Q: The target is a type II toxin-antitoxin system mRNA interferase toxin of the RelE/StbE family, from Bacteria candidate phyla.

Target sequence: MHVLFSKTFTKTYKRLDQKIKKAFEIKLLIFIENEFDETLRNHSLQGKYDGVRSITITGDFRAHYVILLEESRTFVAIGTHSELYEK

Starting nanobody, numbered sequentially: DVQLVESGGGLVQAGGSLRLSCAASGFTFDSLFSYWGRQAPGKGREWVSGISGITGIKAYASSVKGRFTISRDNAKNTLYLQMNNLKPEDTALYYCVKAEFTDSDNPDLIQLRIYWGQGTQVTVSS

Predicted starting complex, target first:
Amino acid sequence: MHVLFSKTFTKTYKRLDQKIKKAFEIKLLIFIENEFDETLRNHSLQGKYDGVRSITITGDFRAHYVILLEESRTFVAIGTHSELYEK
Amino acid sequence: DVQLVESGGGLVQAGGSLRLSCAASGFTFDSLFSYWGRQAPGKGREWVSGISGITGIKAYASSVKGRFTISRDNAKNTLYLQMNNLKPEDTALYYCVKAEFTDSDNPDLIQLRIYWGQGTQVTVSS
Repeated sequence: MHVLFSKTFTKTYKRLDQKIKKAFEIKLLIFIENEFDETLRNHSLQGKYDGVRSITITGDFRAHYVILLEESRTFVAIGTHSELYEK
Repeated sequence: DVQLVESGGGLVQAGGSLRLSCAASGFTFDSLFSYWGRQAPGKGREWVSGISGITGIKAYASSVKGRFTISRDNAKNTLYLQMNNLKPEDTALYYCVKAEFTDSDNPDLIQLRIYWGQGTQVTVSS
């Protein structure tokens, strides 16, 4: 499994509080070992987010990723629930 | 090239202790984090404990918290897992994993490169 990060994700990530960065790092460890680990609350999104999957980082922070190729996962966004869905 | 070699496994009585080591060799890219996983016979893989490459922050699966301690010696490029109060359900192949960022073929993307050890067997008798 290949894990990739978009430019948009990277720019947002750099501005995050260190506590959130650390939480993401831990969830990424878990994700690499088991993509569907219970603690990730991994689920597909619907509607205008069709094709996007969400995992829980901490509190109301989520990370979004897409599967463009069978063996790859590309993280495309990270933020609070309101930041990700208020578009 | 990076190689990960685990050691310290073996047969131990319930309630006993073992210390696992994972030595990394060769030239490595920047490390993001390292962790221990395990696989019991006939079961899937389970994440056990991880440590951040830069901050040294540690995390544990709920099943091992309070009994296992992860640590790292950066000068020796070695990861450790101290396992105390071992139980028969801890019986598994234990393997270390190292992850780091690297450039991808697409300059708009960053790739996570993952290295896997072959593992060391831990068997806990009742």

A: All structures and changes in binding here come from computation, not measurement.

Q: The first design swaps F33M in the binder's CDR1 and L112Y in CDR3. What happens?

A: Predicted binding is weaker. Neither design has a reliable pose, so contacts cannot explain it. The starting sequence remains the parent, the design to beat.

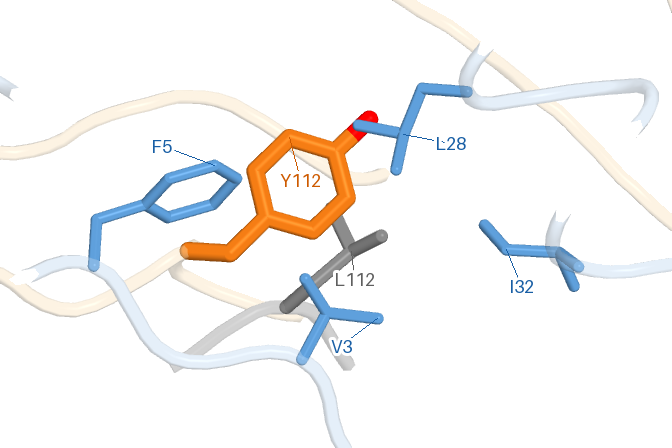
L112Y near the target's Val3, Phe5, Leu28 and Ile32, with the old side chain gray, the new one orange and target residues blue. In every panel, a dashed line is a polar contact in that particular model; the text counts only contacts that most of the models share.

Q: What about F33V and L112Y with Q111S, also in CDR3?

A: Computed binding goes down, again without a dependable pose. Both designs put a bulky tyrosine at 112, a possible cause, though neither tests it alone.

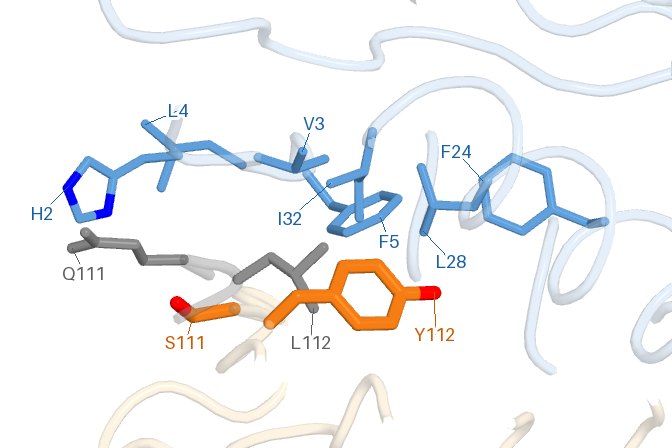
L112Y and Q111S beside the target's Val3, Leu4, Phe5 and Ile32.

Q: And G53D in CDR2, with F101A and L112I in CDR3?

A: This design is less likely to bind, by the model. Its placement is uncertain too, so the loss of glycine's flexibility or of an aromatic ring can only be suspected.

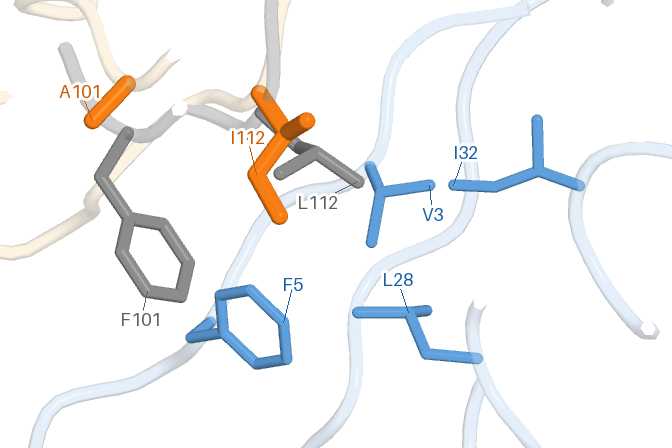
L112I and F101A near the target's Val3, Phe5, Leu28 and Ile32.

Q: How do Y35L, I57E and F101V fare, one in each binding loop?

A: They are predicted to bind more weakly. Two rings go and a charge arrives, but with no settled pose the cause stays open.

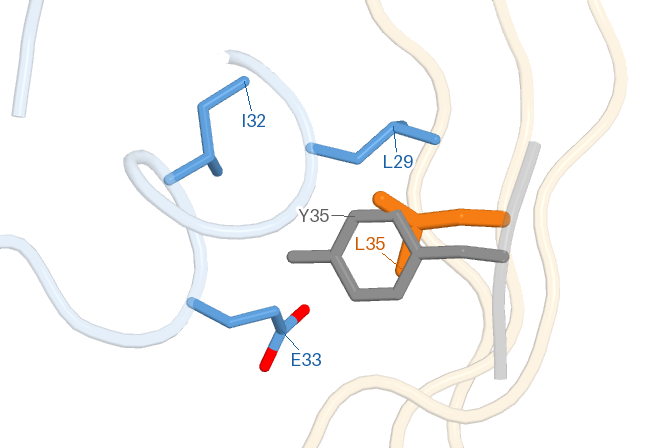
Y35L beside the target's Leu29, Ile32 and Glu33.

Q: What does L32I do alone in CDR1?

A: Computed binding is about the same, and the parent stays. The binder's new isoleucine makes no consistent contact with the target, which may be why it matters little.

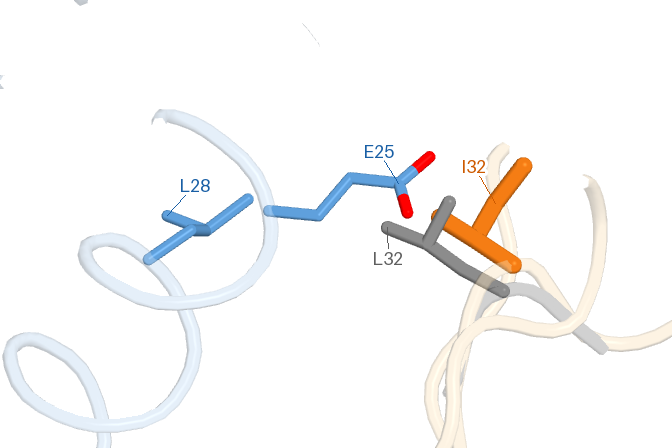
L32I with the target's Glu25 and Leu28.

Q: Next come L109F and Q111L in CDR3, where the parent's contacts are still unknown.

A: Predicted binding is stronger, and this becomes the parent. The binder now takes a defined pose, with Phe109 against the target's Ser6 and Thr74, and Leu111 against its Leu4. Those residues lie in strands, which the added nonpolar surface probably helps cover. The two swaps share the credit.

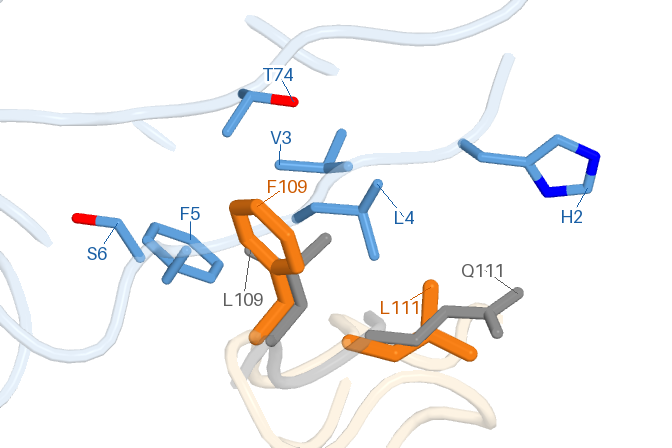
L109F and Q111L by the target's Leu4, Ser6 and Thr74.

Q: What if F109L and L111Y change those two contacts, while S34N replaces a CDR1 serine that grazes the target's Leu29?

A: Computed binding goes down sharply, and the pose becomes unreliable. Leucine may cover the strands less well than a flat ring, but either other swap could be responsible.

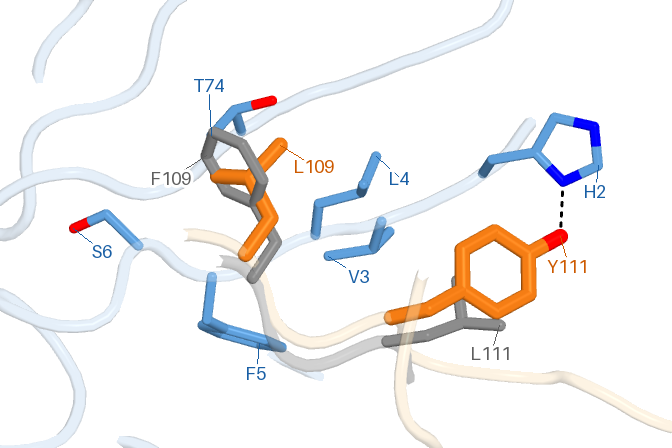
F109L and L111Y near the target's Leu4, Ser6 and Thr74.

Q: Consider T55P, L112D and I114R. The binder's Thr55 brushes the target's Lys22, and Ile114 rests on its Ile32. Leu112 lies against the target's Val3, Leu28 and Ile32, with a backbone hydrogen bond to Val3.

A: The design is much less likely to bind, by the model, and has no trustworthy pose. Two charges now face a greasy patch, where shedding their water would probably be costly. The proline may contribute too.

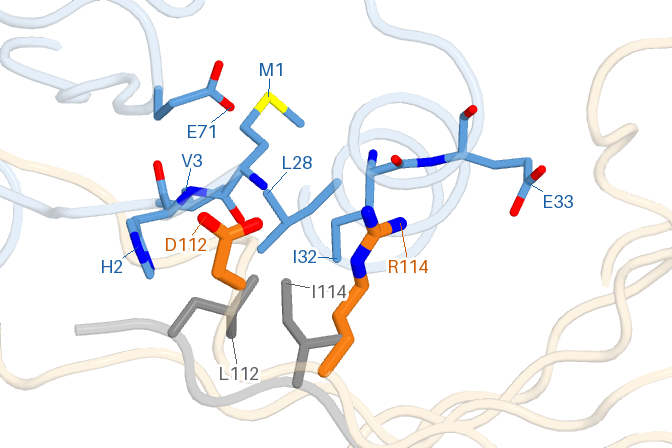
L112D and I114R, overlaid on the parent's pose, near the target's Val3, Leu28 and Ile32.

Q: And G53E, I57F and I110L? The binder's Gly53 has no regular contact, Ile57 touches the target's Lys22, and Ile110 forms a backbone hydrogen bond with its Phe5.

A: Predicted binding is weaker, with an uncertain pose. Leucine favors strand conformations less than isoleucine does, which might loosen the backbone pairing, but the CDR2 swaps cannot be excluded.

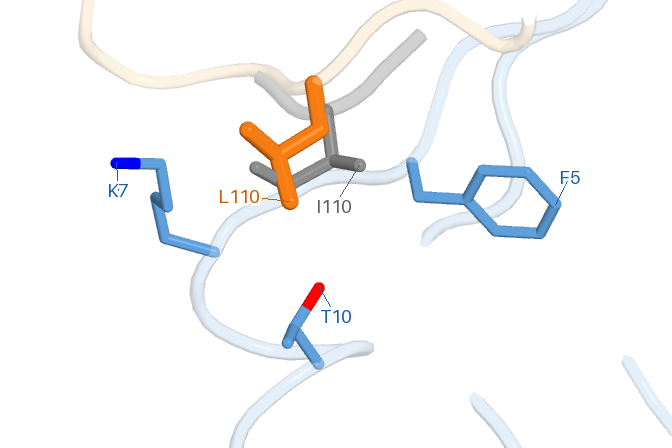
I110L beside the target's Phe5, Lys7 and Thr10.

Q: What about Y35V alone? The binder's Tyr35 lies across the target's Leu29, Ile32 and Glu33, and hydrogen-bonds to Glu33.

A: It is predicted to bind far more weakly, and no clear pose remains. Valine is probably too short to span this stretch of helix, and it has no hydroxyl for the glutamate.

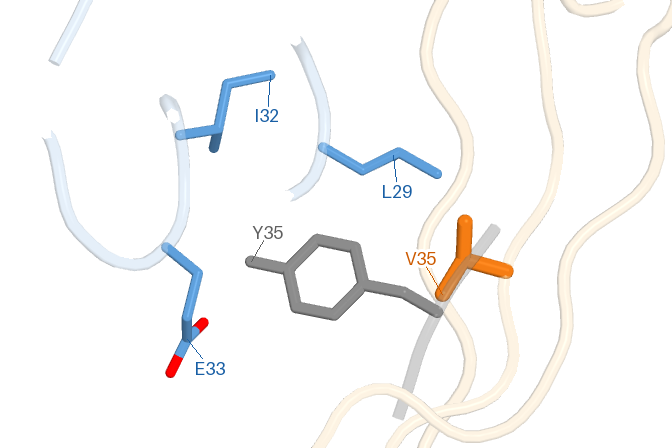
Y35V facing the target's Leu29, Ile32 and Glu33.

Q: Take S52D, S104Y and F109G. The binder's Ser52 sits against the target's Glu25, Ser104 skims its Leu4, and Phe109 covers its Ser6 and Thr74.

A: Computed binding drops steeply, leaving the placement in doubt. Aspartate could repel the target's Glu25, and glycine leaves nothing where the ring was. The effects of the three swaps cannot be separated.

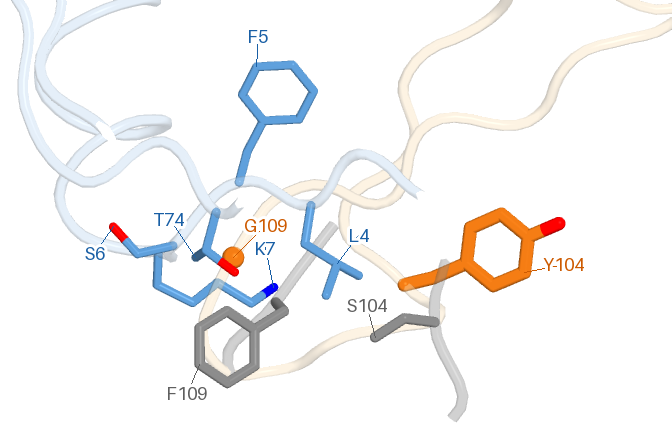
F109G and S104Y, overlaid on the parent's pose, near the target's Leu4, Ser6 and Thr74.

Q: How about I57L, P107E and F109V? The binder's Ile57 meets the target's Lys22, Pro107 lightly touches its Lys7, and Phe109 again covers Ser6 and Thr74.

A: Predicted binding is much weaker, with no firm pose. Each design that removes Phe109 has done badly, suggesting the ring matters, though other swaps always accompany it. Losing proline could also slacken CDR3.

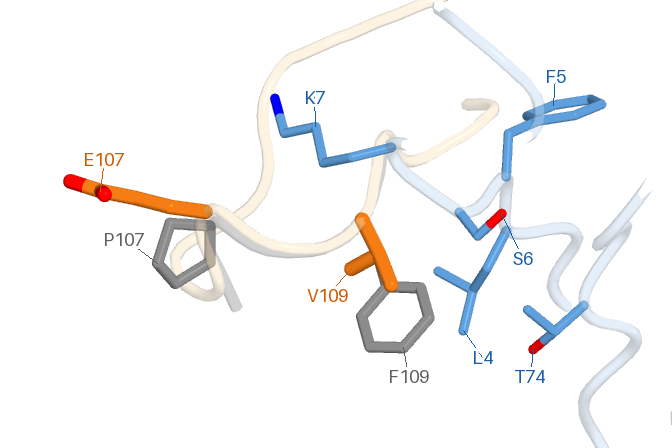
F109V and P107E near the target's Ser6, Lys7 and Thr74.

Q: What does F33M do by itself? The binder's Phe33 rests on the target's Glu25 and Leu29.

A: It is predicted to bind much more tightly and becomes the parent. Met33 keeps both contacts. Elsewhere, the binder's Phe101 reaches the target's Leu28, while Ile110 and Leu112 settle against its Phe5. Flexible methionine may let CDR3 seat more closely than the rigid ring does. The same swap appears in the first design, but with L112Y and a different parent, so context evidently matters.

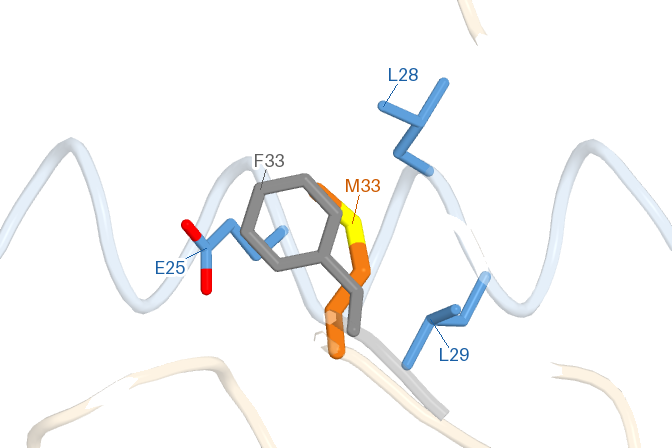
F33M against the target's Glu25, Leu28 and Leu29.

Q: Now S52D, F109W and L112I. The binder's Ser52 touches the target's Glu25, and Phe109 its Leu4, Ser6 and Thr74. Leu112 pairs backbones with the target's Val3 and nestles among Val3, Phe5, Leu28 and Ile32.

A: By the model, this is far less likely to bind, and the pose is unresolved. Charge repulsion at 52 is again plausible. Tryptophan's bulk or isoleucine's branching could also spoil a close fit.

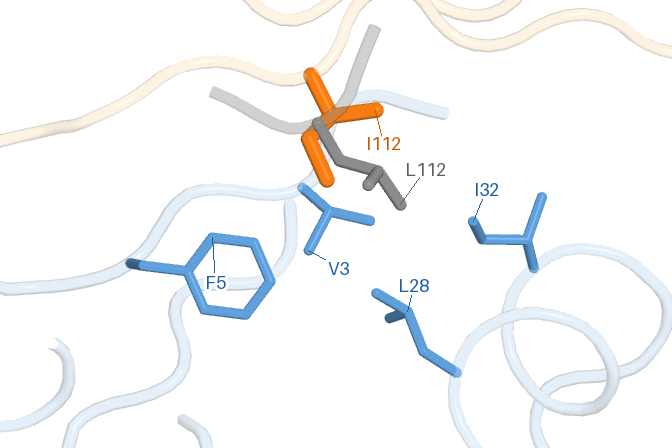
L112I among the target's Val3, Phe5, Leu28 and Ile32.

Q: What follows from I54P, I57V and L111E? The binder's Ile54 has no lasting contact, Ile57 touches the target's Lys22, and Leu111 its Leu4.

A: Computed binding goes up, making this the parent. Val57 and Glu111 keep the same partners, and Pro54 still makes no steady contact, so the contacts do not explain the gain. Proline might stiffen CDR2, and glutamate might lean its carbon chain on the target's Leu4 while its charge stays in water.

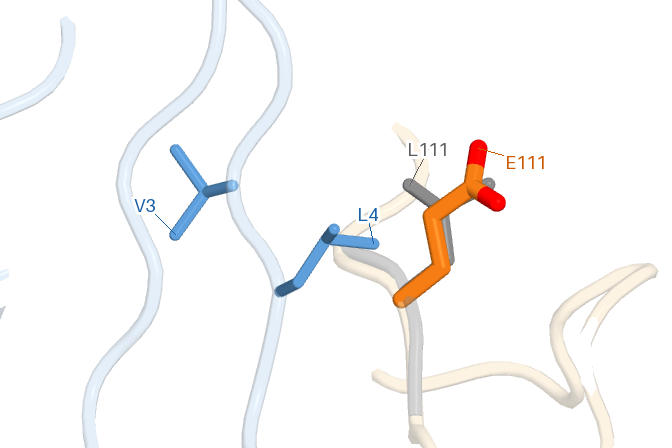
L111E beside the target's Val3 and Leu4.

Q: And S34Y, where the binder's serine only grazes the target's Leu29?

A: Predicted binding is weaker. Tyr34 still hardly reaches that leucine. The binder's Ser52 gains a hydrogen bond to the target's Glu25 but leaves its Lys22, Gly53 loses its backbone bond to Glu25, and Phe101 loses the target's Tyr13. The large ring seems to shift the neighboring loops without adding useful contact.

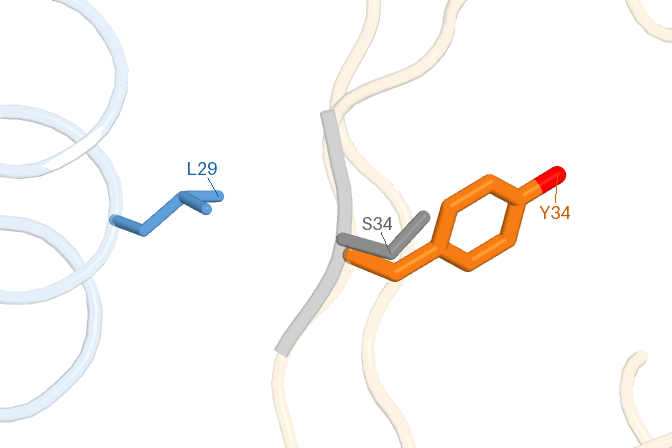
S34Y near the target's Leu29.

Q: What about S52L? The binder's Ser52 sits against the target's Lys22 and Glu25.

A: Computed binding goes down a long way. Leu52 keeps both contacts and adds the target's Ile26. However, the binder loses the hydrogen bonds from Gly53 to the target's Glu25 and from Thr55 to its Lys22, along with Phe101's contact with its Tyr13. A larger side chain probably props CDR2 away from the helix.

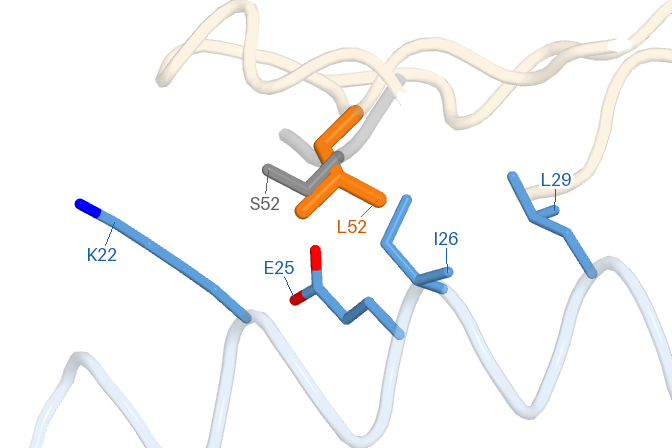
S52L by the target's Lys22, Glu25 and Ile26.

Q: And Y35M with S52K? The binder's Tyr35 spans the target's Leu29, Ile32 and Glu33, hydrogen-bonding to Glu33, while Ser52 meets its Lys22 and Glu25.

A: This design is predicted to bind much more weakly. Met35 keeps the packing but loses the hydrogen bond. Lys52 forms a salt bridge with the target's Glu25 but no longer touches its Lys22, and the binder's Gly53, Thr55 and Phe101 lose the same contacts as with leucine. That repetition suggests size at 52 outweighs a favorable charge, though Y35M may add to the loss.

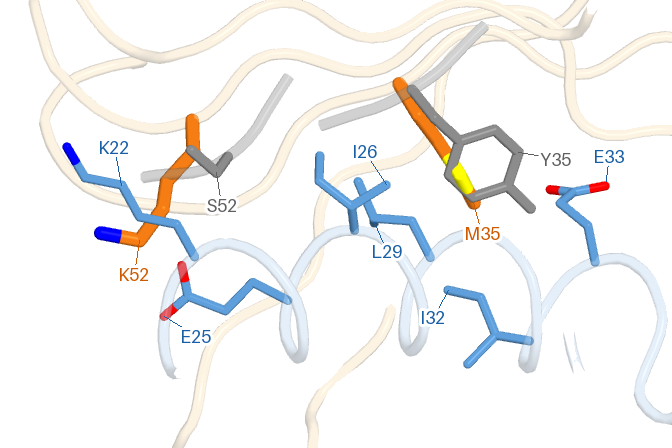
Y35M and S52K along the target's Lys22, Glu25, Leu29 and Glu33.

Q: Which design is best overall?

A: The one carrying F33M, I54P, I57V, L109F and Q111E, the last reached by way of leucine. Its predicted binding is far stronger than the starting nanobody's, and its modelled interface is confident.

Its sequence is: DVQLVESGGGLVQAGGSLRLSCAASGFTFDSLMSYWGRQAPGKGREWVSGISGPTGVKAYASSVKGRFTISRDNAKNTLYLQMNNLKPEDTALYYCVKAEFTDSDNPDFIELRIYWGQGTQVTVSS

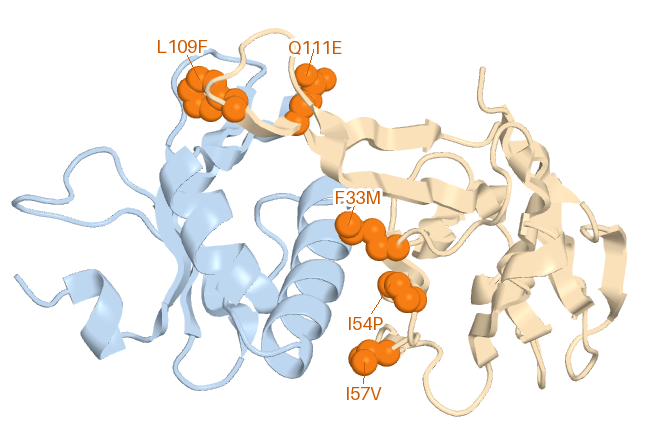
The whole final complex, with the target pale blue, the binder pale orange and side chains that differ from the start as orange spheres.

Q: What does this target want from a binder?

A: The predictions favor a CDR3 that lies along the target's strand, with the binder's Asp108, Ile110 and Leu112 pairing backbones with the target's Lys7, Phe5 and Val3. Asp108 also forms a salt bridge with that lysine. Phenylalanine appears to suit 109, while 111 accepts leucine or glutamate. The binder's Phe101, Leu112, Ile114 and Trp116 supply nonpolar cover for the patch around the target's Phe5, Leu28 and Ile32.

Along the helix, the predictions favor flexible methionine at binder position 33 and tyrosine at 35. That tyrosine joins the framework's Arg45 and Tyr95 in making polar contacts with the target's Glu33. Small serines at 34 and 52 appear to leave room for the binder's Gly53 and Thr55 to hydrogen-bond to the target's Glu25 and Lys22.

The clearest things to avoid, each seen as a single swap, are bulk at 34 or 52 and a short side chain at 35. Combined swaps also argue, less firmly, against replacing Phe109 or Leu112, putting charges on the nonpolar patch, or placing an acid opposite the target's Glu25.